The target is the CobQ/CobB/MinD/ParA nucleotide binding domain-containing protein from Sulfolobaceae.

Target sequence: MTTNIVRVLSIKGGVGKSSIAYALARTISASGYKVLFLDMDNLHTISRVLGVKDCELTYVRDLFVFACDDFSKISFTNYEYVIIDTYSGISSETLSVIKGDLIYNIFISDFSSIDNSLSYIKEWNGKRSINFLVVNMVIVEDNEYDILLRKFFDSLALKSNVKINKVFLFFFDENYYGSYKVDLNHIELLASYVLGGIGESDP

Starting nanobody (VHH), numbered sequentially along the chain: QVQLQESGGGLVEAGGSLRLSCLGSGLYVLVYAVGWFRQAPGKEREFVASIERRDGSTNYADSVKGRFTISRDNAKNTVYLQMSSLKPEDTAVYYCAGELPFDRTVWGQGTQVTVSS

Predicted structure:
């Protein structure tokens, strides 16, 4: 059994990181995989909502949850996917002790912090990993604008000398504003890339 | 989006065999189970068979046990229904359905199976 480590990262708070991490973990688990949600957020908000006690491995809502940064208490090889909700600005050195057969980094940004996010992603260069960038809360007027935005972010990543395997645009939807709910269409697309791996087959 | 497309339906004599295929496309990797359902004219849609994508566990309606076999080929994103010893009462439109996370179901458009006496 392979263990895939999926690290959900951001340079700052307020970009929807924990909601995306949790929704991704739920979606992959609900697709029939054994998933650990490792909650390393400073407030453990998701785990607190779920009633999970710190450093106690708990199975709740069809998901294994562990809200702890003492990794001696858990074996990651028991899971097919480990989804890690990190605290903002966490360093690559802090996470270097977490090993897996494949490593995914999912960097969450909004439009206003994109330059800081690209600088942050550069700190993760040189590691063997598949890197995704999610730009959250994007307003799109039409298909032509969407194409221009995708070209803009691809060009920006290239100019910043960072390796990003795919950019995802998560469009703003007022029905999800101010909640832990996320647009399932966005999450399912992201999940399909995590489950299929980049460079294998296009889903 | 996940799309499912059935094929393999047609006209067959009683006692004959057909193999239906359900091809998944799009985000099919998210589908954890696939089922076949059928609907005869004037009747409600009924369960025929199901298979879980990962462990291959199967379930059958009593009316088809021993005659129908569901199988999968995960490399081809395809689920099959091998129908044998067909009877006129098996005549129906056959639908494949994929189970998605969070109690969502995607349906194919259906394929007609007609069993003549």
């Amino acid at each position: 059994m392979t263990t895939n480590i999926v690290r959900v990262l951001s340079i700052k708070g307020g970009v929807g990181k924990s909601s995306i991490a949790y929704a991704l973990a739920r979606t992959i688990s609900a697709s029939g995989y054994k998933v650990l949600f490792l909650d390393m957020d400073n407030l453990h908000t998701i785990s607190r909502v779920l009633g999970v006690k710190d450093c106690e491995l708990t199975y709740v809502r069809d998901l294994f949850v562990f809200a702890c940064d003492d990794f001696s208490k858990i074996s990651f090889t028991n899971y097919e996917y480990v989804i890690i909700d990190t605290y903002s600005g966490i360093s690559s050195e802090t996470l270097s002790v977490i090993k897996g057969d494949l490593i995914y980094n999912i960097f969450i940004s909004d439009f206003s912090s994109i330059d800081n996010s690209l600088s942050y992603i550069k700190e993760w260069n040189g590691k063997r990993s598949i890197n995704f960038l999610v730009v959250n809360m994007v307003i799109v007027e039409d298909n032509e604008y969407d194409i221009l935005l995708r070209k803009f972010f691809d060009s920006l990543a290239l100019k910043s000398n960072v390796k990003i395997n795919k950019v995802f645009l998560f469009f703003f939807d007022e029905n999800y504003y101010g909640s832990y709910k996320v647009d399932l269409n966005h999450i399912e697309l992201l999940a399909s890339y995590v489950l299929g791996g980049i460079g294998e087959s296009d889903p | 989006q996940v799309q499912l497309q059935e094929s393999g339906g047609g006209l067959v004599e009683a006692g004959g065999s057909l193999r239906l295929s359900c091809l998944g496309s799009g985000l099919y990797v998210l589908v954890y189970a696939v089922g076949w359902f059928r609907q005869a004219p004037g009747k409600e849609r009924e369960f025929v068979a199901s298979i879980e994508r990962r462990d291959g566990s199967t379930n059958y309606a009593d009316s088809v046990k021993g005659r129908f076999t569901i199988s999968r080929d995960n490399a081809k994103n395809t689920v099959y229904l091998q129908m044998s010893s067909l009877k006129p009462e098996d005549t129906a439109v056959y639908y494949c359905a994929g189970e998605l996370p969070f109690d969502r179901t995607v349906w194919g458009q259906g394929t007609q199976v007609t069993v003549s006496s």

All structures and rankings here are computed predictions of the interface, and none has been checked by experiment.

## Design 1: R53M

R53M replaces the binder's Arg53, a CDR2 residue that only grazes target Tyr33. The design ranks worse than the starting nanobody, so Arg53 stays. Met53 makes no lasting contact with the target, which suggests that the arginine's reach or polar tip is useful even at the edge of the interface.

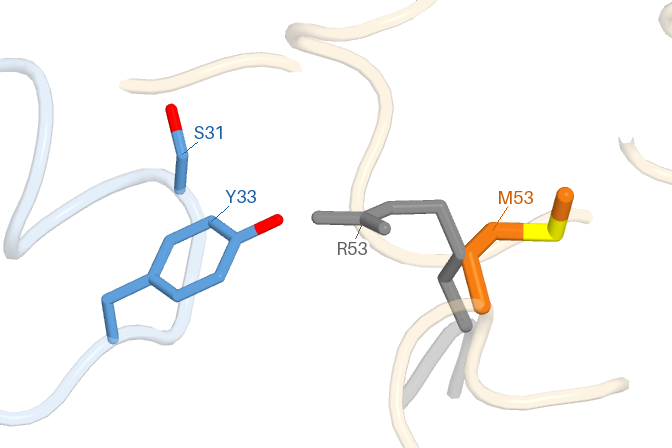
R53M beside target Ser31 and Tyr33, with the old side chain in gray, the new one in orange and target residues in blue. The close-ups each come from a single predicted structure, whose polar contacts are dashed; the text follows the consensus of the predictions, so the two can differ.

## Design 2: P101V

In CDR3, P101V changes a proline that rests against target Ala30. The result ranks far worse, and the substitution is dropped. The model cannot place this binder reliably, so there are no new contacts to interpret. Proline restricts the backbone and may hold CDR3 in a shape that valine does not maintain.

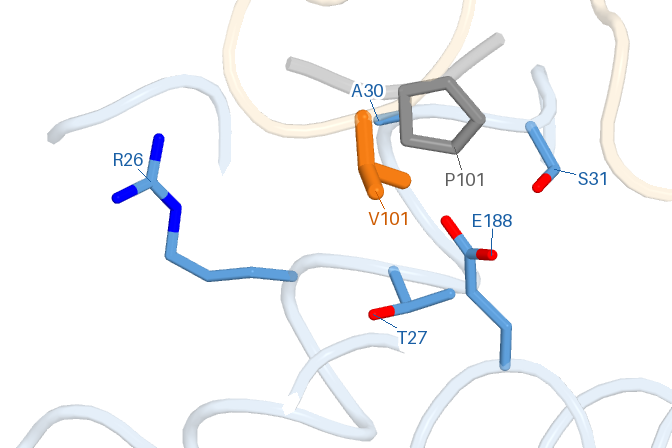
P101V with target Arg26, Thr27, Ala30, Ser31 and Glu188.

## Design 3: Y32R

Y32R exchanges the CDR1 tyrosine lying against target Ser31 for a long, positively charged side chain. This design is expected to be a stronger binder and becomes the best design so far. Arg32 touches the same serine, so the contacts do not explain the gain. A flexible side chain may simply fit the end of this target helix better than a rigid ring.

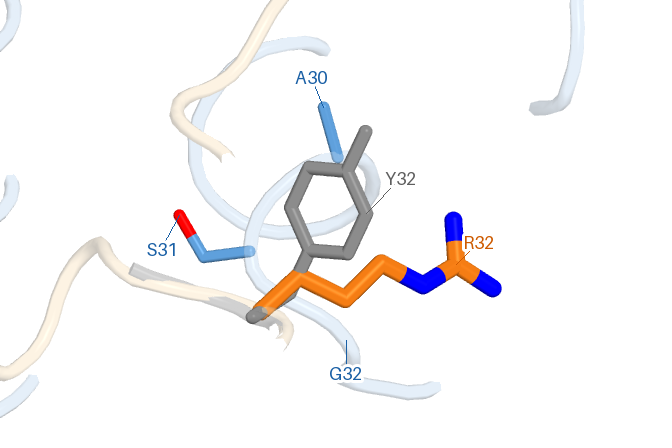
Y32R next to target Ala30, Ser31 and Gly32.

## Design 4: L27K

Leu27 in the binder's CDR1 sits against target Glu188, Leu189 and Ser192, and L27K gives this position a positive charge. The ranking is essentially unchanged, and Leu27 is kept. Lys27 still touches Leu189 and Ser192 but loses Glu188, forming no salt bridge despite the opposite charges. Elsewhere, binder Arg54 gains packing against target Gly32. The hydrocarbon part of lysine probably stands in for leucine.

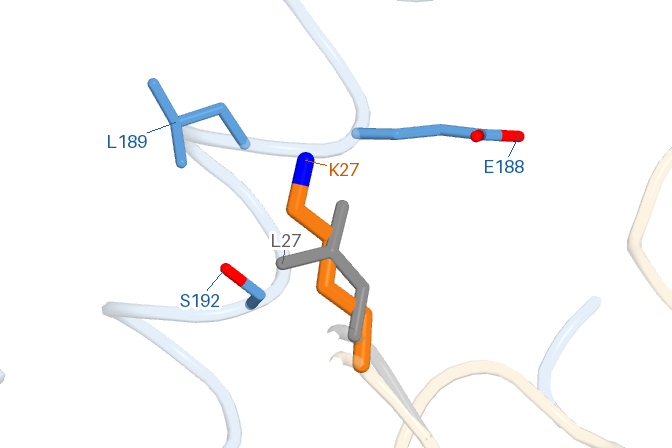
L27K with target Glu188, Leu189 and Ser192.

## Design 5: L27M

L27M puts an unbranched, nonpolar side chain in place of the same leucine, which contacts target Glu188, Leu189 and Ser192. It ranks about level with the best design so far and is not carried forward. Met27 meets all the same residues. Together with the lysine result, this suggests that the position accepts various long side chains.

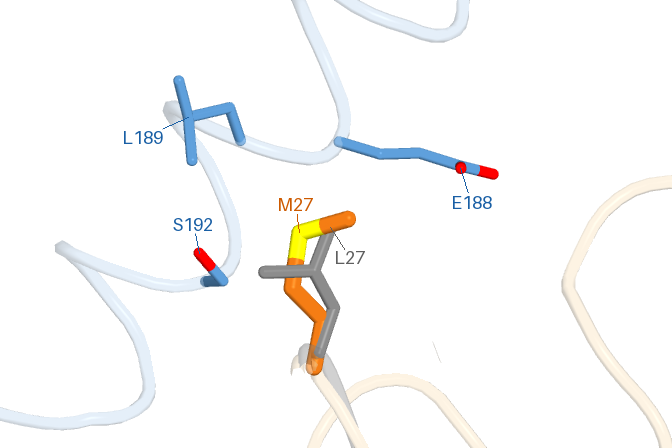
L27M against target Glu188, Leu189 and Ser192.

## Design 6: R54L and F102W

R54L removes a CDR2 arginine that hydrogen-bonds to the backbone of target Gly32, leans on Tyr33 and forms a salt bridge with Glu80. F102W enlarges a CDR3 ring that contacts target Arg26, Thr27 and Leu184. The pair ranks better, and both substitutions join Y32R in the best design so far.

Leu54 gives up the polar interactions and lies against target Gly32 and Tyr33. Trp102 keeps target Arg26 and Leu184, reaches Ala23 and hydrogen-bonds to Thr27. Binder Pro101 also picks up target Thr27, while binder Arg53 loses a hydrogen bond to target Tyr33. The larger indole plausibly fills the space between the target helices better while offering a hydrogen-bond donor, but neither substitution is tested alone, so neither can take the credit.

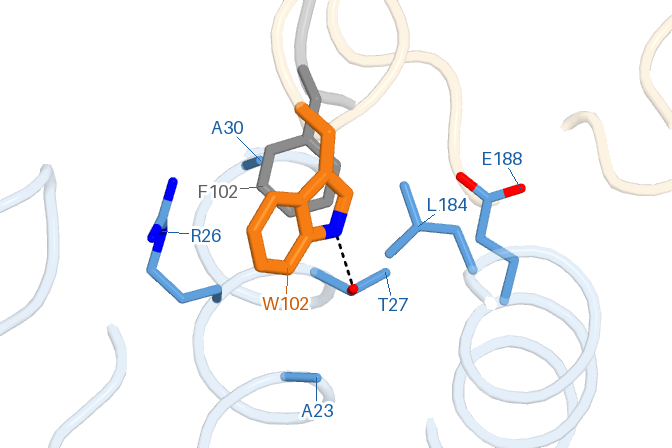
F102W among target Ala23, Arg26, Thr27, Ala30, Leu184 and Glu188.

## Design 7: V29Q

Val29 in CDR1 nestles against target Ser192 and Leu195, and V29Q makes it longer and polar. A weaker binder is expected, so valine remains. Gln29 keeps both contacts and adds a hydrogen bond to the backbone of Ser192, a residue that binder Leu27 also gains as a contact. These additions do not account for the decline. One possibility is that taking the amide out of water costs more than the bond returns.

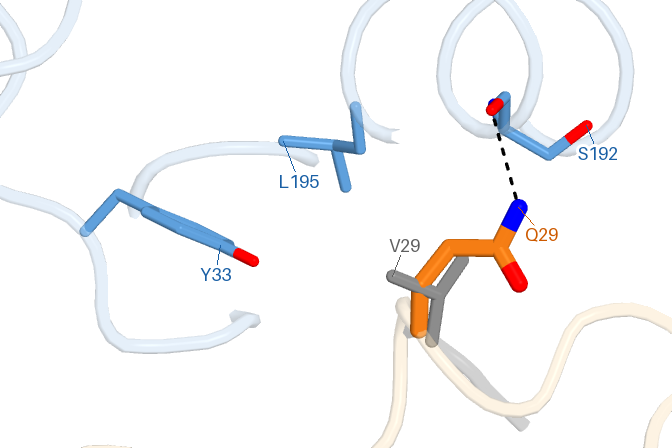
V29Q near target Tyr33, Ser192 and Leu195.

## Design 8: V29Y

V29Y places a large aromatic ring where the binder's valine meets target Ser192 and Leu195. This design ranks far worse and is set aside. Tyr29 leaves Ser192 and lies against target Leu195 and Gly196.

The changes extend to CDR3, where Pro101 loses target Thr27, and Trp102 loses target Ala23 and its hydrogen bond to Thr27. New contacts from binder Leu27, Arg53 and Trp102 to target Ser192, Tyr33 and Ala30, respectively, evidently do not compensate. The ring may shift the whole binder, and both substitutions at position 29 point to a preference for something compact.

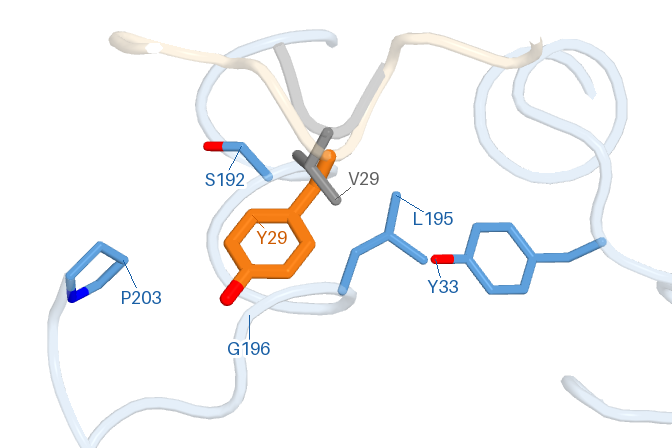
V29Y with target Tyr33, Ser192, Leu195, Gly196 and Pro203.

## Design 9: L54Y

L54Y swaps the CDR2 leucine covering target Gly32 and Tyr33 for tyrosine. The prediction is for a much weaker binder, and Leu54 is retained. Tyr54 touches Gly32 but no longer Tyr33, which instead forms a hydrogen bond with binder Arg53. Binder Trp102 also loses target Ala23. The bulky, flat ring probably cannot settle on this target loop as leucine does.

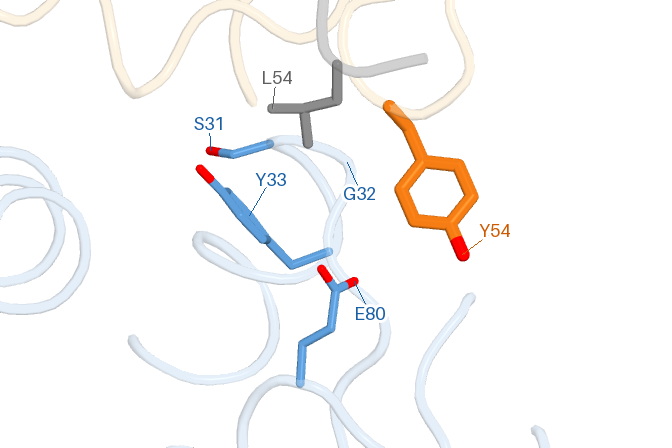
L54Y beside target Ser31, Gly32, Tyr33 and Glu80.

## Design 10: E52I

E52I turns Glu52, a CDR2 residue with no persistent target contact, into a branched, nonpolar one. The design ranks better and becomes the best design so far. Ile52 makes no stable contact with the target either, so the contacts offer no explanation. The effect may be indirect, through the shape of CDR2 or the removal of a negative charge.

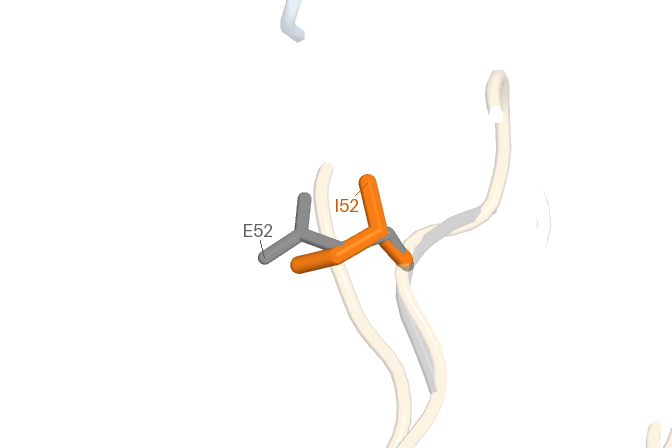
E52I, with no target residue near enough to be drawn.

## Design 11: P101V

P101V now appears in a binder carrying Y32R, E52I, R54L and F102W, where Pro101 touches target Thr27 and Ala30. It ranks far worse than the best design so far, so proline stays. Val101 preserves both contacts, but its neighbor Trp102 loses the hydrogen bond to target Thr27. As in design 2, the likely role of proline is to shape the loop, positioning the aromatic residue next to it.

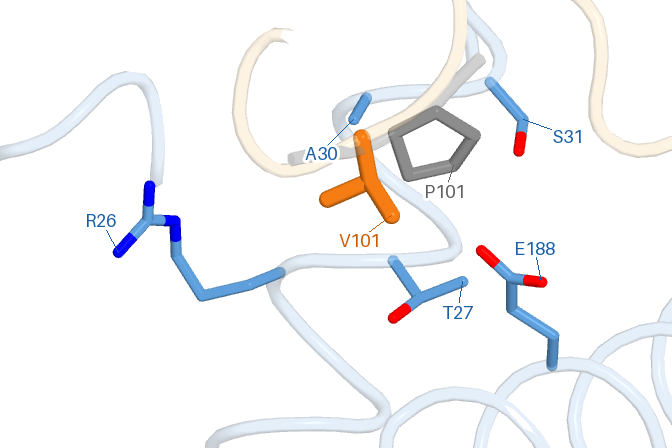
P101V near target Arg26, Thr27, Ala30, Ser31 and Glu188.

## Design 12: R32L

In the best design so far, Arg32 of CDR1 stretches across target Ala30, Ser31 and Gly32. R32L shortens this side chain and removes its charge. The resulting binder is expected to be much weaker, and arginine is kept. Leu32 reaches only Ser31, as the original tyrosine did. Arginine's length and polar tip may suit the exposed backbone at the helix end better than either alternative.

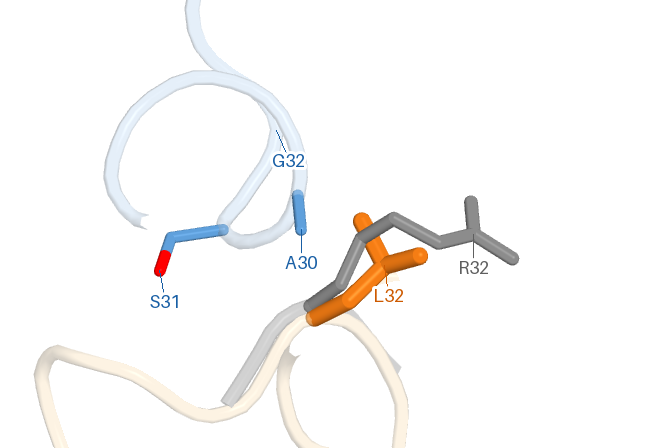
R32L with target Ala30, Ser31 and Gly32.

## Design 13: L54E

L54E introduces a negative charge where the binder's leucine rests on target Gly32 and Tyr33. The ranking is far worse, and the substitution is discarded. Glu54 loses that packing and sits close to target Glu80. Repulsion between the two acids probably adds to the loss, as this is the glutamate that paired with Arg54 in the starting nanobody.

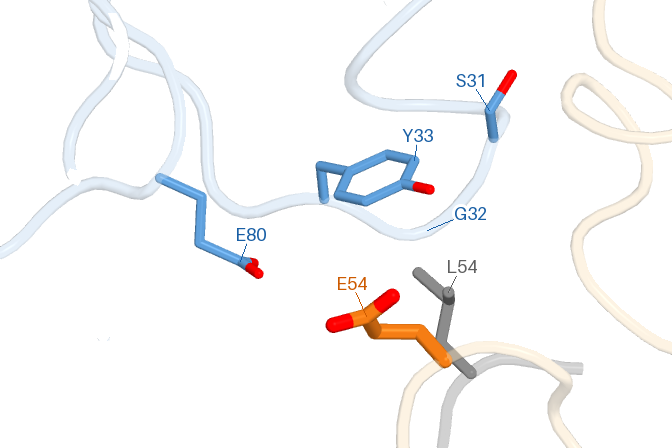
L54E alongside target Ser31, Gly32, Tyr33 and Glu80.

## Design 14: V29S and R32P

Both substitutions fall in CDR1. V29S replaces the valine touching target Ser192 and Leu195, and R32P replaces the arginine spanning target Ala30, Ser31 and Gly32. Together they rank far worse, and neither is kept. No dependable binding arrangement emerges from the model. Serine offers less nonpolar surface, and proline may distort the loop while removing arginine's reach, but their effects cannot be separated.

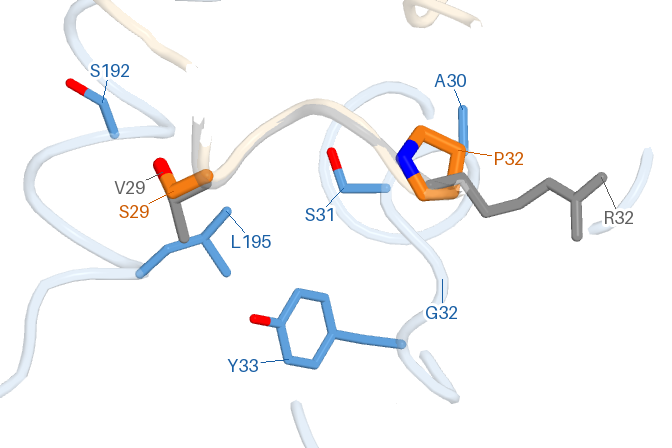
V29S and R32P with target Ala30, Ser31, Gly32, Tyr33, Ser192 and Leu195.

## Design 15: V31I and R53A

V31I slightly enlarges a CDR1 residue that brushes target Ser31, and R53A truncates the CDR2 arginine that lightly touches target Ser31 and Tyr33. This design is expected to be a far weaker binder and is not carried forward. Ile31 remains in marginal contact with Ser31, while Ala53 has no consistent target contact. Such small changes do not explain so large a drop. Losing Arg53 also hurts in design 1, but V31I may contribute here.

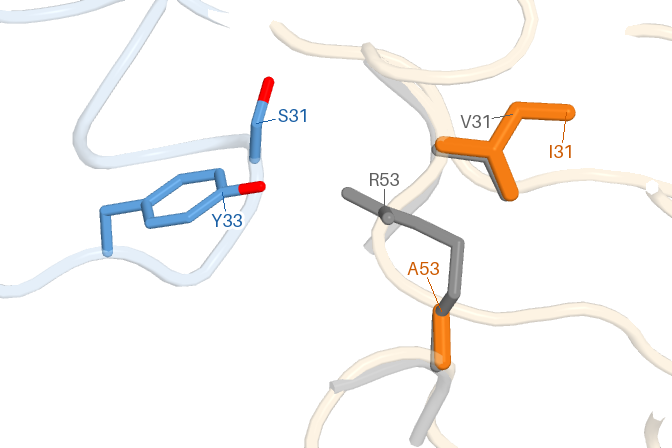
V31I and R53A near target Ser31 and Tyr33.

## What the predictions favor

The best design overall is design 10, which carries Y32R, E52I, R54L and F102W. It ranks far better than the starting nanobody, and its interface is predicted with confidence.

Final sequence: QVQLQESGGGLVEAGGSLRLSCLGSGLYVLVRAVGWFRQAPGKEREFVASIIRLDGSTNYADSVKGRFTISRDNAKNTVYLQMSSLKPEDTAVYYCAGELPWDRTVWGQGTQVTVSS

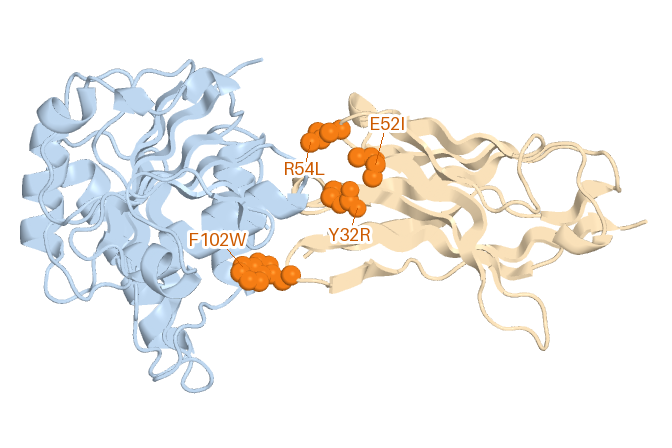
The whole final complex, with the target in pale blue, the binder in pale orange and side chains that differ from the start as orange spheres.

In CDR3, the predictions favor proline at 101 against target Thr27 and Ala30, followed by a large aromatic residue. Trp102 spans target Ala23, Arg26 and Leu184 and hydrogen-bonds to Thr27, although its benefit is seen only together with Leu54. Binder Arg104 forms a salt bridge with target Glu188, and Leu30 in CDR1 contacts that glutamate and makes a backbone hydrogen bond to target Ser31. Neither is varied.

Elsewhere in CDR1, the preference is for a compact, nonpolar valine at 29 against target Ser192 and Leu195, and a long arginine at 32 across target Ala30 to Gly32. Position 27 is more forgiving, with leucine, methionine and lysine ranking alike. In CDR2, the favored combination is leucine at 54 on target Gly32 and Tyr33, arginine at 53, and isoleucine over glutamate at 52, even though the last two make little or no direct contact.

The binder changes to avoid, on these predictions, are valine at 101, larger or polar side chains at 29, leucine at 32, loss of Arg53, and either tyrosine or a negative charge at 54, close to target Glu80.